# Shaping an antibody Fv against Cas2

The binder covers an exposed loop and the charged helix that follows it, along with parts of neighbouring loops, on the CRISPR-associated endoribonuclease Cas2 from Erysipelotrichaceae. Every structure and binding effect here is calculated, with none measured.

Target sequence: MRLMVAFDLPMVSKRDKRVYTKFRKFLMDDGFIMMQFSVYTRFCRNQADADKHIQRVKSNSPDTGNVRILSITEKQFEDMLLIVGTAIPTGREVDKKFTLVIE

Starting Fv: VH: QVQLVQSGGEVKKPGASVKVSCKASGYTSTDLDFSWVRQAPGQGLEWMGWIMTDLDMTKYAQKVQGRVSMTIDTHTSTANMELRSLRSDDTAVYYCAKAIYNDNDEDDAGVMGVWGQGTTVTVSS VL: DVVMTQSPLSLPVTLGQPASISCRSSQSLLYGNGNTYLSWFQQRPGQSPRRLIYKVSDRDSGVPDRFSGSGSGTDFTLKISRVEAEDVGVYYCMQAAGMRYTFGGGTKVEIK

Folding the sequences together gives this model.
Amino acid sequence: MRLMVAFDLPMVSKRDKRVYTKFRKFLMDDGFIMMQFSVYTRFCRNQADADKHIQRVKSNSPDTGNVRILSITEKQFEDMLLIVGTAIPTGREVDKKFTLVIE
Amino acid sequence: QVQLVQSGGEVKKPGASVKVSCKASGYTSTDLDFSWVRQAPGQGLEWMGWIMTDLDMTKYAQKVQGRVSMTIDTHTSTANMELRSLRSDDTAVYYCAKAIYNDNDEDDAGVMGVWGQGTTVTVSS
Amino acid sequence: DVVMTQSPLSLPVTLGQPASISCRSSQSLLYGNGNTYLSWFQQRPGQSPRRLIYKVSDRDSGVPDRFSGSGSGTDFTLKISRVEAEDVGVYYCMQAAGMRYTFGGGTKVEIK
């Protein structure tokens, strides 16, 4: 099964930017991989593993913007359609010196 | 005393691309956060996207997603916006706007604190 | 995306009289950090936009104190206590509560 985390955070102040960076770092340290910008997924072995990581996301989510989490089956994840866009590396956030928008 | 000077106006045909530049001067910080905003003739302001150097991130408006690229040359303090696959409804004045932050206030909302003069892009057959 | 609706679309005013411009968001802009990222911009005829107010009520440097902003949640107001000739132009609200920003449709202020 997979967890999907989608979020939208304010990026106006320097504090807002630190909140975003901290949350992104938490997700990656907790084993989430970027599927597309602001959408992260994690493989979970079973429901107990999923429940553990749901609680960790709840505990580490900022209280600004919005953060959503959805549990799906591996079959639902594998059946996901790429309707619009080009092949983009998953699990990597483009950083530094240039900007590549994944969407 | 930050000033933004944009490149000159352009006339393009449908399907072409345009690149508008925006040079910042009178600024000594390496934090170069820009937004691009356009205004079609007789219409309101439309946000196109931002680029933030301290996060190495861009975000684009949904309407132009996939057709727009925003970059910054930090050596020259120059923001660039490229819009591809031009259509007649892309005819507009394109503005760059720069964030101006108060370094003593981490909650300062400096977004679009100073604006360039605008660059007219005309897309016609 | 958050839709920002301004009213009125056109506001004829008499010099020296107050003016009031309304901006409404399609969803609350109130977040847990206590900040509401709602700004007001002025565009005089033939000029680039200029930011007047940010965070609902904070005036930018050099903005006369006859301009004031107020509101919370979904409803926001820009007031001009005594309209001067130089205040002619179009006024826009903008939200920056998420990663994508949106402007209101604009309110044209004219002298009667």
């Amino acid at each position: 099964m997979r967890l999907m985390v989608a979020f939208d955070l304010p990026m106006v102040s320097k504090r807002d930017k630190r909140v975003y960076t901290k949350f992104r770092k938490f997700l990656m340290d907790d084993g989430f991989i970027m599927m597309q910008f602001s959408v992260y997924t994690r493989f979970c072995r079973n429901q107990a593993d999923a429940d553990k990581h749901i609680q960790r996301v709840k505990s580490n989510s900022p209280d600004t913007g919005n953060v959503r989490i959805l549990s799906i089956t591996e079959k639902q994840f594998e059946d996901m359609l790429l309707i619009v866009g080009t092949a983009i590396p998953t699990g990597r956030e483009v950083d530094k010196k240039f900007t590549l928008v994944i969407e | 005393q930050v000033q933004l000077v944009q490149s000159g106006g352009e006339v393009k045909k449908p399907g072409a691309s345009v690149k508008v530049s925006c040079k910042a001067s009178g600024y000594t910080s390496t934090d170069l956060d820009f937004s691009w905003v356009r205004q079609a003739p007789g219409q309101g302001l439309e946000w196109m996207g931002w680029i933030m150097t301290d996060l190495d991130m861009t975000k684009y408006a949904q309407k132009v997603q996939g057709r727009v690229s925003m970059t910054i040359d930090t050596h020259t303090s120059t923001a660039n916006m490229e819009l591809r696959s031009l259509r007649s409804d892309d005819t507009a004045v394109y503005y760059c706007a720069k964030a101006i932050y108060n370094d003593n206030d981490e909650d300062d909302a400096g977004v679009m604190g100073v604006w360039g003069q605008g660059t007219t892009v005309t897309v016609s057959s | 995306d958050v839709v920002m609706t301004q009213s009125p679309l056109s506001l004829p005013v008499t010099l020296g009289q107050p003016a009031s411009i309304s901006c409404r968001s399609s969803q609350s802009l109130l977040y847990g950090n206590g900040n509401t990222y709602l700004s007001w911009f002025q565009q005089r005829p033939g000029q680039s936009p200029r930011r007047l107010i940010y965070k609902v009520s904070d005036r930018d440097s050099g903005v006369p104190d006859r301009f004031s902003g107020s509101g919370s949640g979904t409803d926001f107001t820009l007031k001009i206590s005594r309209v001067e000739a130089e205040d002619v132009g179009v006024y826009y609200c903008m939200q920056a509560a998420g990663m994508r920003y949106t402007f209101g449709g604009g309110t044209k202020v004219e002298i009667k």

Numbering is sequential along each chain. Binder residues are marked VH or VL, and unmarked residues belong to the target. Each design is built on, and compared with, the best so far, called the incumbent.

## 1. Four VH positions

Suppose VH leucine 55 to phenylalanine, tyrosine 101 to glycine, alanine 109 to valine and valine 111 to methionine are introduced: what happens to binding?

It is predicted to weaken greatly. No reliable bound arrangement emerges, so the new contacts are unknown. Glycine cannot replace VH Tyr101, which lies against Lys14 and hydrogen-bonds to Lys17 and the Val12 backbone. The other three side chains grow and may crowd Met11 and Val12.

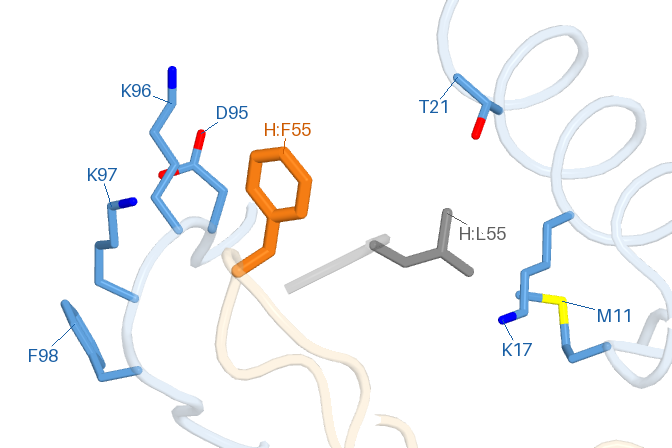
VH leucine 55 to phenylalanine, overlaid on the earlier pose near Met11 and Lys17, with the old side chain gray, the new one orange and target residues blue. Here and below, any dashes link polar atoms that lie close in one sampled model; the description keeps to bonds found in a majority of the models.

## 2. VH 107

If we introduce VH aspartate 107 to asparagine, should we expect improvement?

No, expect no meaningful change. The neutral amide gives up a salt bridge to Arg15 and only grazes it and Ser13. VH Glu106 now rests against Arg15, perhaps compensating. The incumbent stays.

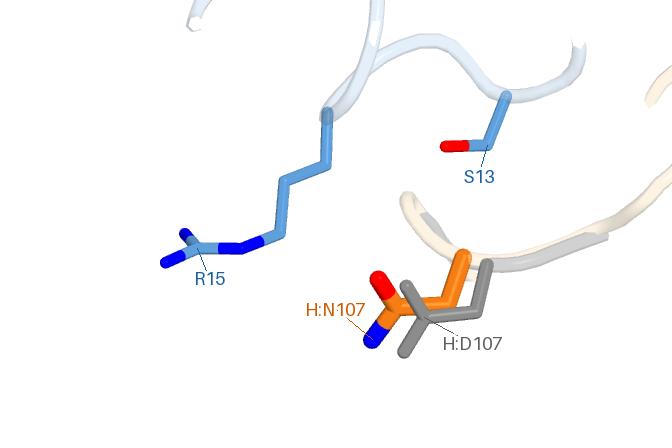
VH aspartate 107 to asparagine, with Ser13 and Arg15.

## 3. VL 99

Does VL methionine 99 to tyrosine give a stronger or weaker binder?

Neither; predicted binding is comparable. The methionine meets Met11 and Tyr20 and hydrogen-bonds through its backbone to Asp8, whereas the tyrosine leans on Phe37. Gains elsewhere, including a backbone hydrogen bond between VH Leu55 and Arg24, may offset the losses. The substitution is not kept.

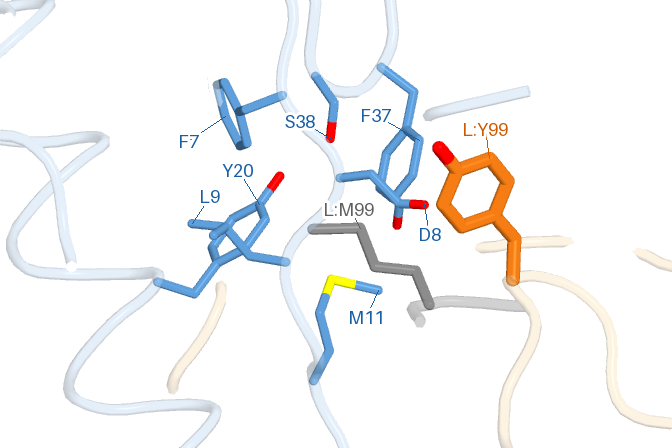
VL methionine 99 to tyrosine, with Asp8, Met11, Tyr20 and Phe37.

## 4. VH 111

Suppose VH valine 111 to proline is introduced: how does binding respond?

It likely improves, and this design becomes the incumbent. Both side chains sit against Val12, but the surrounding CDR-H3 contacts change. VH Asp105 takes over the Arg18 salt bridge from VH Glu106, which also loses its backbone bonds, while VH Asp108 engages Ser13 and the Lys14 backbone. Proline restricts backbone motion, so it may favor a loop shape that suits the helix.

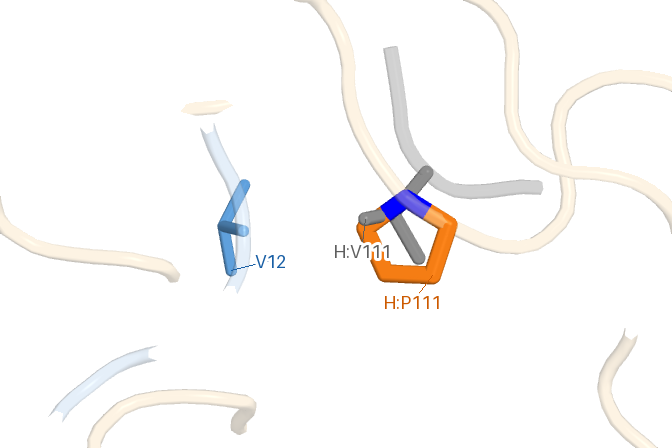
VH valine 111 to proline, with Val12.

## 5. Three VH acids and VL 37

Should we expect improvement from VH aspartate 33 to alanine, aspartates 105 and 108 to glutamate, and VL tyrosine 37 to phenylalanine?

No, expect a steep decline. VH Ala33 loses the salt bridge to Lys17. VL Phe37, lacking a hydroxyl, loses the Asp16 hydrogen bond and retains only Val12. These are plausible causes, since VH Glu108 preserves its contacts and VH Glu105 trades Arg18 for Lys14.

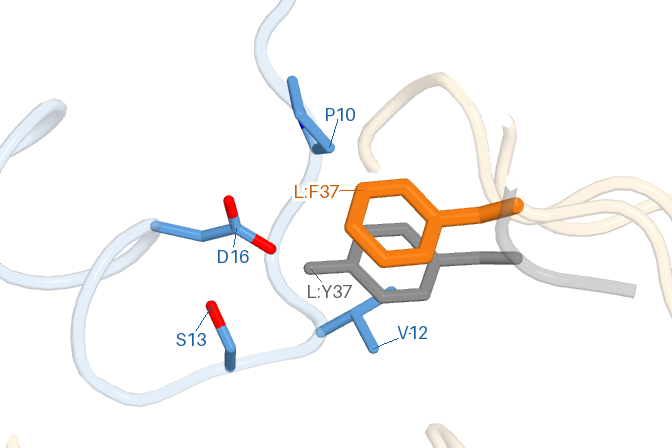
VL tyrosine 37 to phenylalanine, with Pro10, Val12, Ser13 and Asp16.

## 6. VH 33, 104, 111 and VL 99

With VH aspartate 33 to valine, asparagine 104 to aspartate, proline 111 to valine and VL methionine 99 to glutamate, is the binder stronger or weaker?

Weaker, by prediction, and it sits differently. The VH 33 salt bridge to Lys17 disappears and the helpful proline is undone. VL Glu99 keeps Met11 but loses Asp8, Tyr20 and Phe37; a charge probably suits this hydrophobic patch poorly. VH 104 makes no lasting contact in either form.

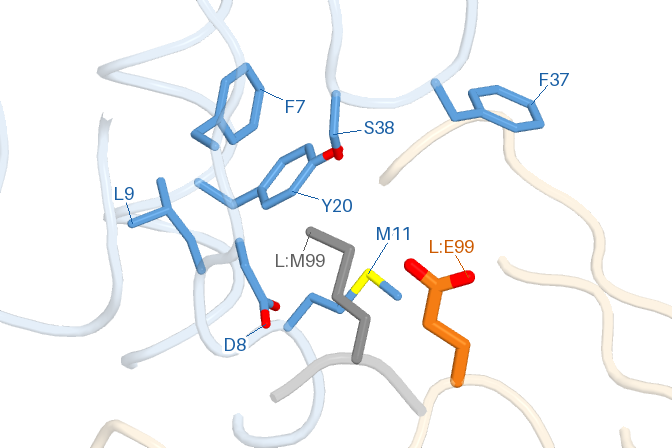
VL methionine 99 to glutamate, with Asp8, Met11, Tyr20 and Phe37.

## 7. VL 33

Suppose VL asparagine 33 to serine is introduced: what happens?

Predicted binding changes little. Serine's hydroxyl can donate a hydrogen bond just as the amide does, and a bond to Asp63 survives, although the backbone pairing with it goes. The incumbent stays.

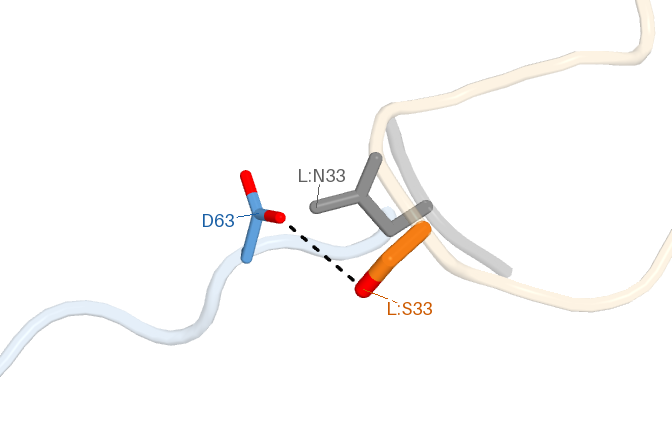
VL asparagine 33 to serine, with Asp63.

## 8. VL 96

If we introduce VL alanine 96 to proline, should the binder improve?

No, expect a decline. The alanine only brushes Pro10 and Val12, and the proline only Val12, so the effect is probably indirect. VH Pro111 loses its fit against Val12 and VL Tyr37 its fit against Asp16, despite new hydrogen bonds elsewhere.

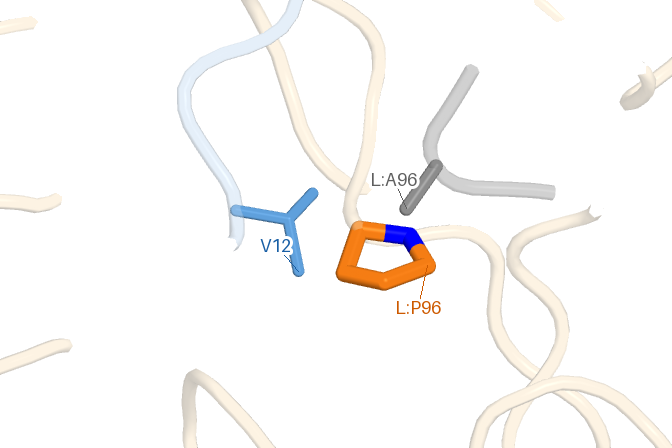
VL alanine 96 to proline, with Val12.

## 9. VL 98

Would you call the binder stronger or weaker after VL glycine 98 to arginine?

Much weaker, as modelled. The glycine lies close to Asp8 and Leu9, yet arginine forms no salt bridge or other lasting contact. The binder moves, separating VH Met52 from Met11 and VH Pro111 from Val12. There may be too little room here for a large side chain.

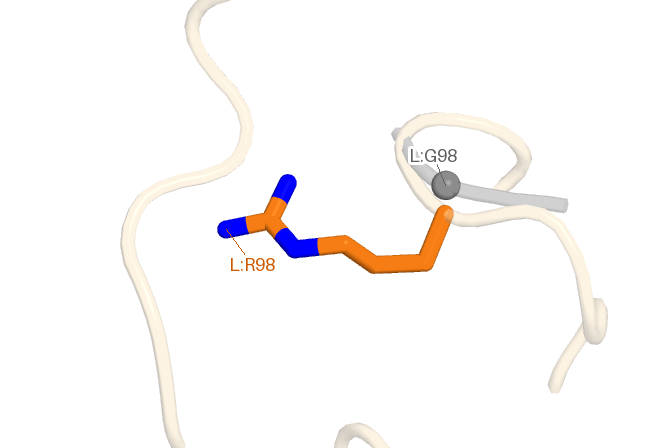
VL glycine 98 to arginine, with the old binder overlaid on the new pose and no target residue near enough to draw.

## 10. VH 55, 57, 105 and VL 34

Suppose we make VH leucine 55 to alanine, methionine 57 to leucine, aspartate 105 to glycine and VL glycine 34 to glutamine: what follows?

Binding probably weakens. VH Ala55 loses Lys17 and scarcely reaches Met11, VH Leu57 loses Met11, and VH Gly105 cannot pair with Arg18. In the altered pose, VL Gln34 adds contacts with Pro10, Thr64 and the Gly65 backbone, apparently too little to compensate.

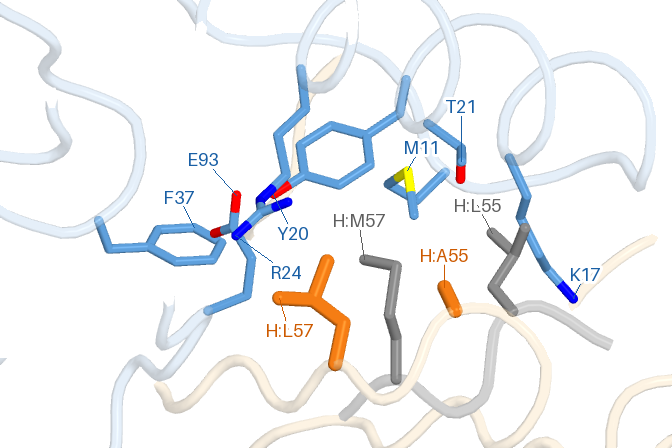
VH methionine 57 to leucine and leucine 55 to alanine, with Met11, Lys17, Tyr20 and Phe37.

## 11. VH 54, 107 and VL 31, 33

Should we expect improvement from VH aspartate 54 to glutamate, aspartate 107 to asparagine, VL tyrosine 31 to glycine and asparagine 33 to serine?

Yes, improvement is expected, and all four substitutions enter the new incumbent. VH Glu54 keeps the Lys17 salt bridge, VL Ser33 still bonds to Asp63, and VL Gly31 gives up contact with Gly65. VH Asn107 settles against Arg15, where the aspartate had become disengaged. VH Glu106 regains Arg18 from VH Asp105 and again bonds to the Lys14 backbone, while VH Ala109 meets Ser13. Both substitutions tested alone earlier were neutral, and no single one can be credited.

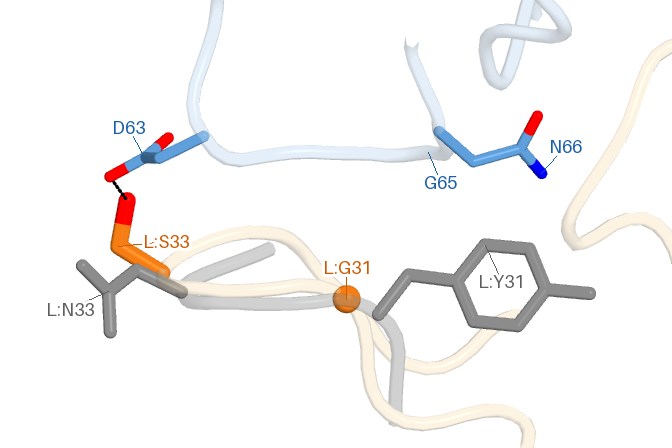
VL asparagine 33 to serine and tyrosine 31 to glycine, with Asp63, Gly65 and Asn66.

## 12. CDR-H2 and VL 32

Do VH leucine 55 to glutamine, aspartate 56 to asparagine, lysine 59 to threonine and VL glycine 32 to aspartate strengthen or weaken the binder?

They are predicted to weaken it sharply. VL Asp32 puts a negative charge beside Asp63, which should repel it. Polar VH Gln55 loses Met11, shorter VH Thr59 hardly reaches Phe37, and VH Glu54 loses its salt bridge. VH 56 remains unengaged.

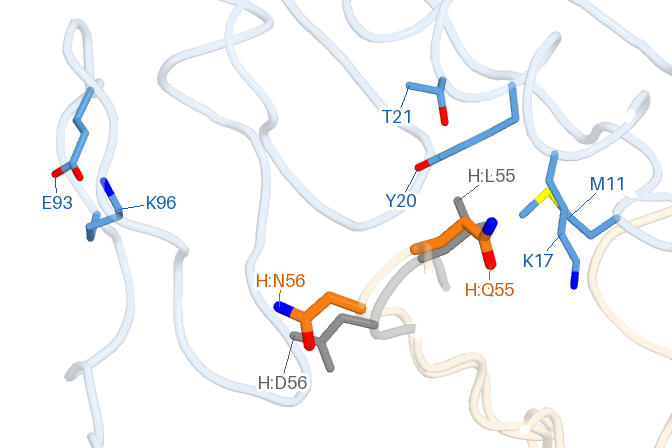
VH leucine 55 to glutamine and aspartate 56 to asparagine, with Met11, Lys17 and Tyr20.

## 13. CDR-H3 and VL 31

Suppose VH tyrosine 101 to phenylalanine, glutamate 106 to serine, proline 111 to asparagine and VL glycine 31 to proline are introduced: how does binding fare?

It probably weakens. VH Phe101 stays against Lys14 but, with no hydroxyl, loses the hydrogen bonds to Val12 and Lys17. VH Ser106 offers Arg18 a hydrogen bond in place of a salt bridge, and VH Glu54 lets go of Lys17. VH Asn111 and VL Pro31 keep their predecessors' contacts, though the loop's restraining VH proline is gone.

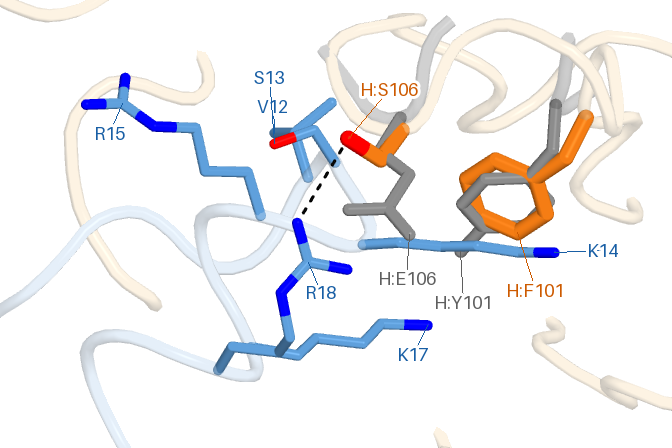
VH glutamate 106 to serine and tyrosine 101 to phenylalanine, with Val12, Lys14, Lys17 and Arg18.

## 14. VH 58, 106, 107 and VL 33

If we introduce VH threonine 58 to valine, glutamate 106 to aspartate, asparagine 107 to aspartate and VL serine 33 to asparagine, should binding improve?

No, expect a decline. The shorter VH Asp106 pairs with Arg15 and abandons Lys14 and Arg18, although VH Asp105 picks up the latter. VH Asp107 disengages and VH Val58 merely skims Phe37. As the binder repositions, VL Asn33 bonds to Asp16 in place of Asp63. Acid placement seems to matter more than added charge.

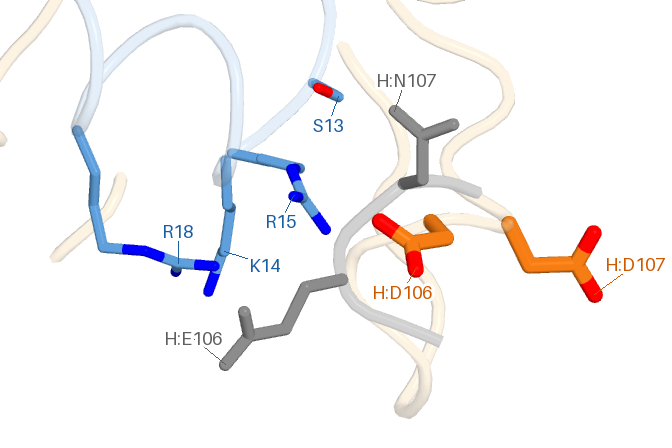
VH glutamate 106 to aspartate and asparagine 107 to aspartate, with Lys14, Arg15 and Arg18.

## 15. VH 58, 106, 109 and VL 33

Is the binder stronger or weaker with VH threonine 58 to alanine, glutamate 106 to proline, alanine 109 to proline and VL serine 33 to asparagine?

Far weaker, the calculation suggests, with a displaced pose. Proline has neither a charge nor a backbone NH, and VH Pro106 loses both the Arg18 salt bridge and the Lys14 backbone bond. VH Pro109 leaves Val12 and Ser13. VL Asn33 again switches to Asp16, and VH Ala58 only grazes Phe37.

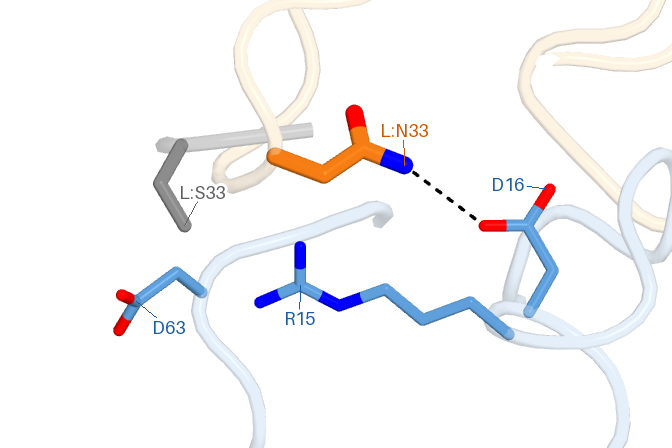
VL serine 33 to asparagine, with Arg15, Asp16 and Asp63.

## 16. Four VL positions

Suppose VL glycine 31 to asparagine, serine 33 to leucine, tyrosine 37 to tryptophan and glycine 98 to alanine are introduced: what happens?

Expected binding falls steeply. All four side chains grow, and the binder changes position. VL Trp37 touches Val12 and Ser13 but loses the hydrogen bonds to Ser13 and Asp16. VL Leu33 swaps the Asp63 bond for contact with Pro10 and Thr64, while VL Asn31 and VL Ala98 find no partner.

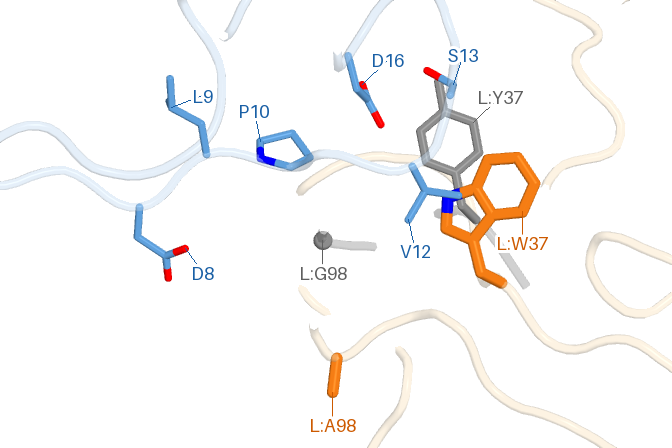
VL tyrosine 37 to tryptophan and glycine 98 to alanine, with Asp8, Pro10, Val12 and Asp16.

## 17. VL 32

Should we expect VL glycine 32 to proline to help?

No, expect a decline. Glycine scarcely meets Asp63, whereas proline rests against both Asp63 and Thr64, so the contacts do not explain the result. The loop may need glycine's backbone freedom.

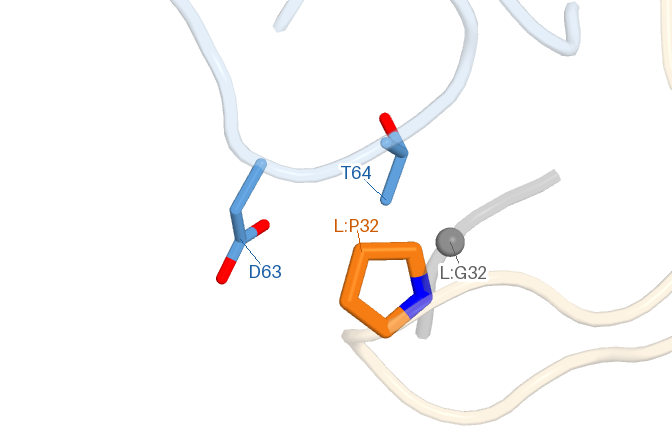
VL glycine 32 to proline, with Asp63 and Thr64.

## 18. VH 57

Does VH methionine 57 to leucine make a stronger or weaker binder?

Neither; it is predicted to be comparable. Leucine loses Met11 but preserves hydrophobic contact with Tyr20 and Phe37, and other residues still cover Met11. The incumbent stays.

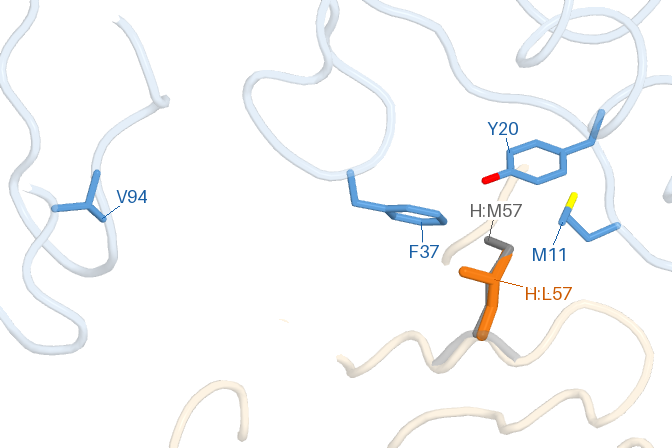
VH methionine 57 to leucine, with Met11, Tyr20 and Phe37.

## What this surface wants

Design 11 is the best overall, carrying VH Glu54, Asn107 and Pro111 with VL Gly31 and Ser33. It is predicted to bind far better than the start, with moderate confidence in the modelled interface.

Final Fv: VH: QVQLVQSGGEVKKPGASVKVSCKASGYTSTDLDFSWVRQAPGQGLEWMGWIMTELDMTKYAQKVQGRVSMTIDTHTSTANMELRSLRSDDTAVYYCAKAIYNDNDENDAGPMGVWGQGTTVTVSS VL: DVVMTQSPLSLPVTLGQPASISCRSSQSLLGGSGNTYLSWFQQRPGQSPRRLIYKVSDRDSGVPDRFSGSGSGTDFTLKISRVEAEDVGVYYCMQAAGMRYTFGGGTKVEIK

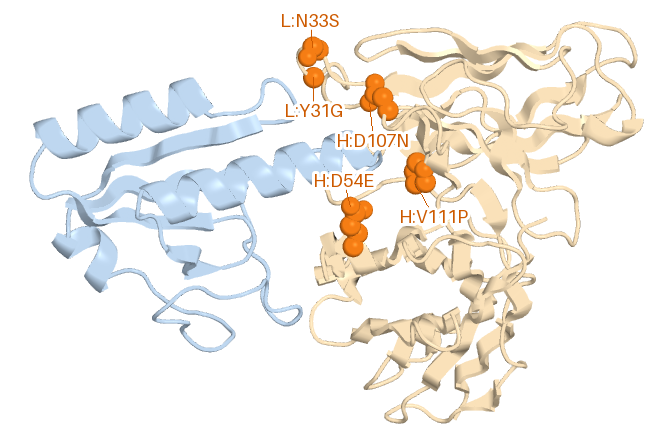
The final complex, with the target pale blue, the binder pale orange and side chains that differ from the start as orange spheres.

The predictions favor hydrophobic cover for Met11, Tyr20 and Phe37, supplied by VH Trp50, Met52, Leu55 and Met57 and VL Met99. Leucine at VH 57 and tyrosine at VL 99 are tolerated. Beside Val12, they favor proline at VH 111.

Along the helix, they favor acids at VH 33 and 54 for Lys17 and glutamate at VH 106 for Arg18, while neutral asparagine at VH 107 suffices for Arg15. Tyrosines at VH 101 and VL 37 combine ring contact with hydrogen bonding, and a small donor at VL 33 serves Asp63. Much of this rests on grouped substitutions, so individual contributions remain uncertain.

They disfavor an acid facing Asp63, replacement of the glycines at VL 32 and 98, loss of either tyrosine hydroxyl, and proline at VL 96 or, tested together, VH 106 and 109.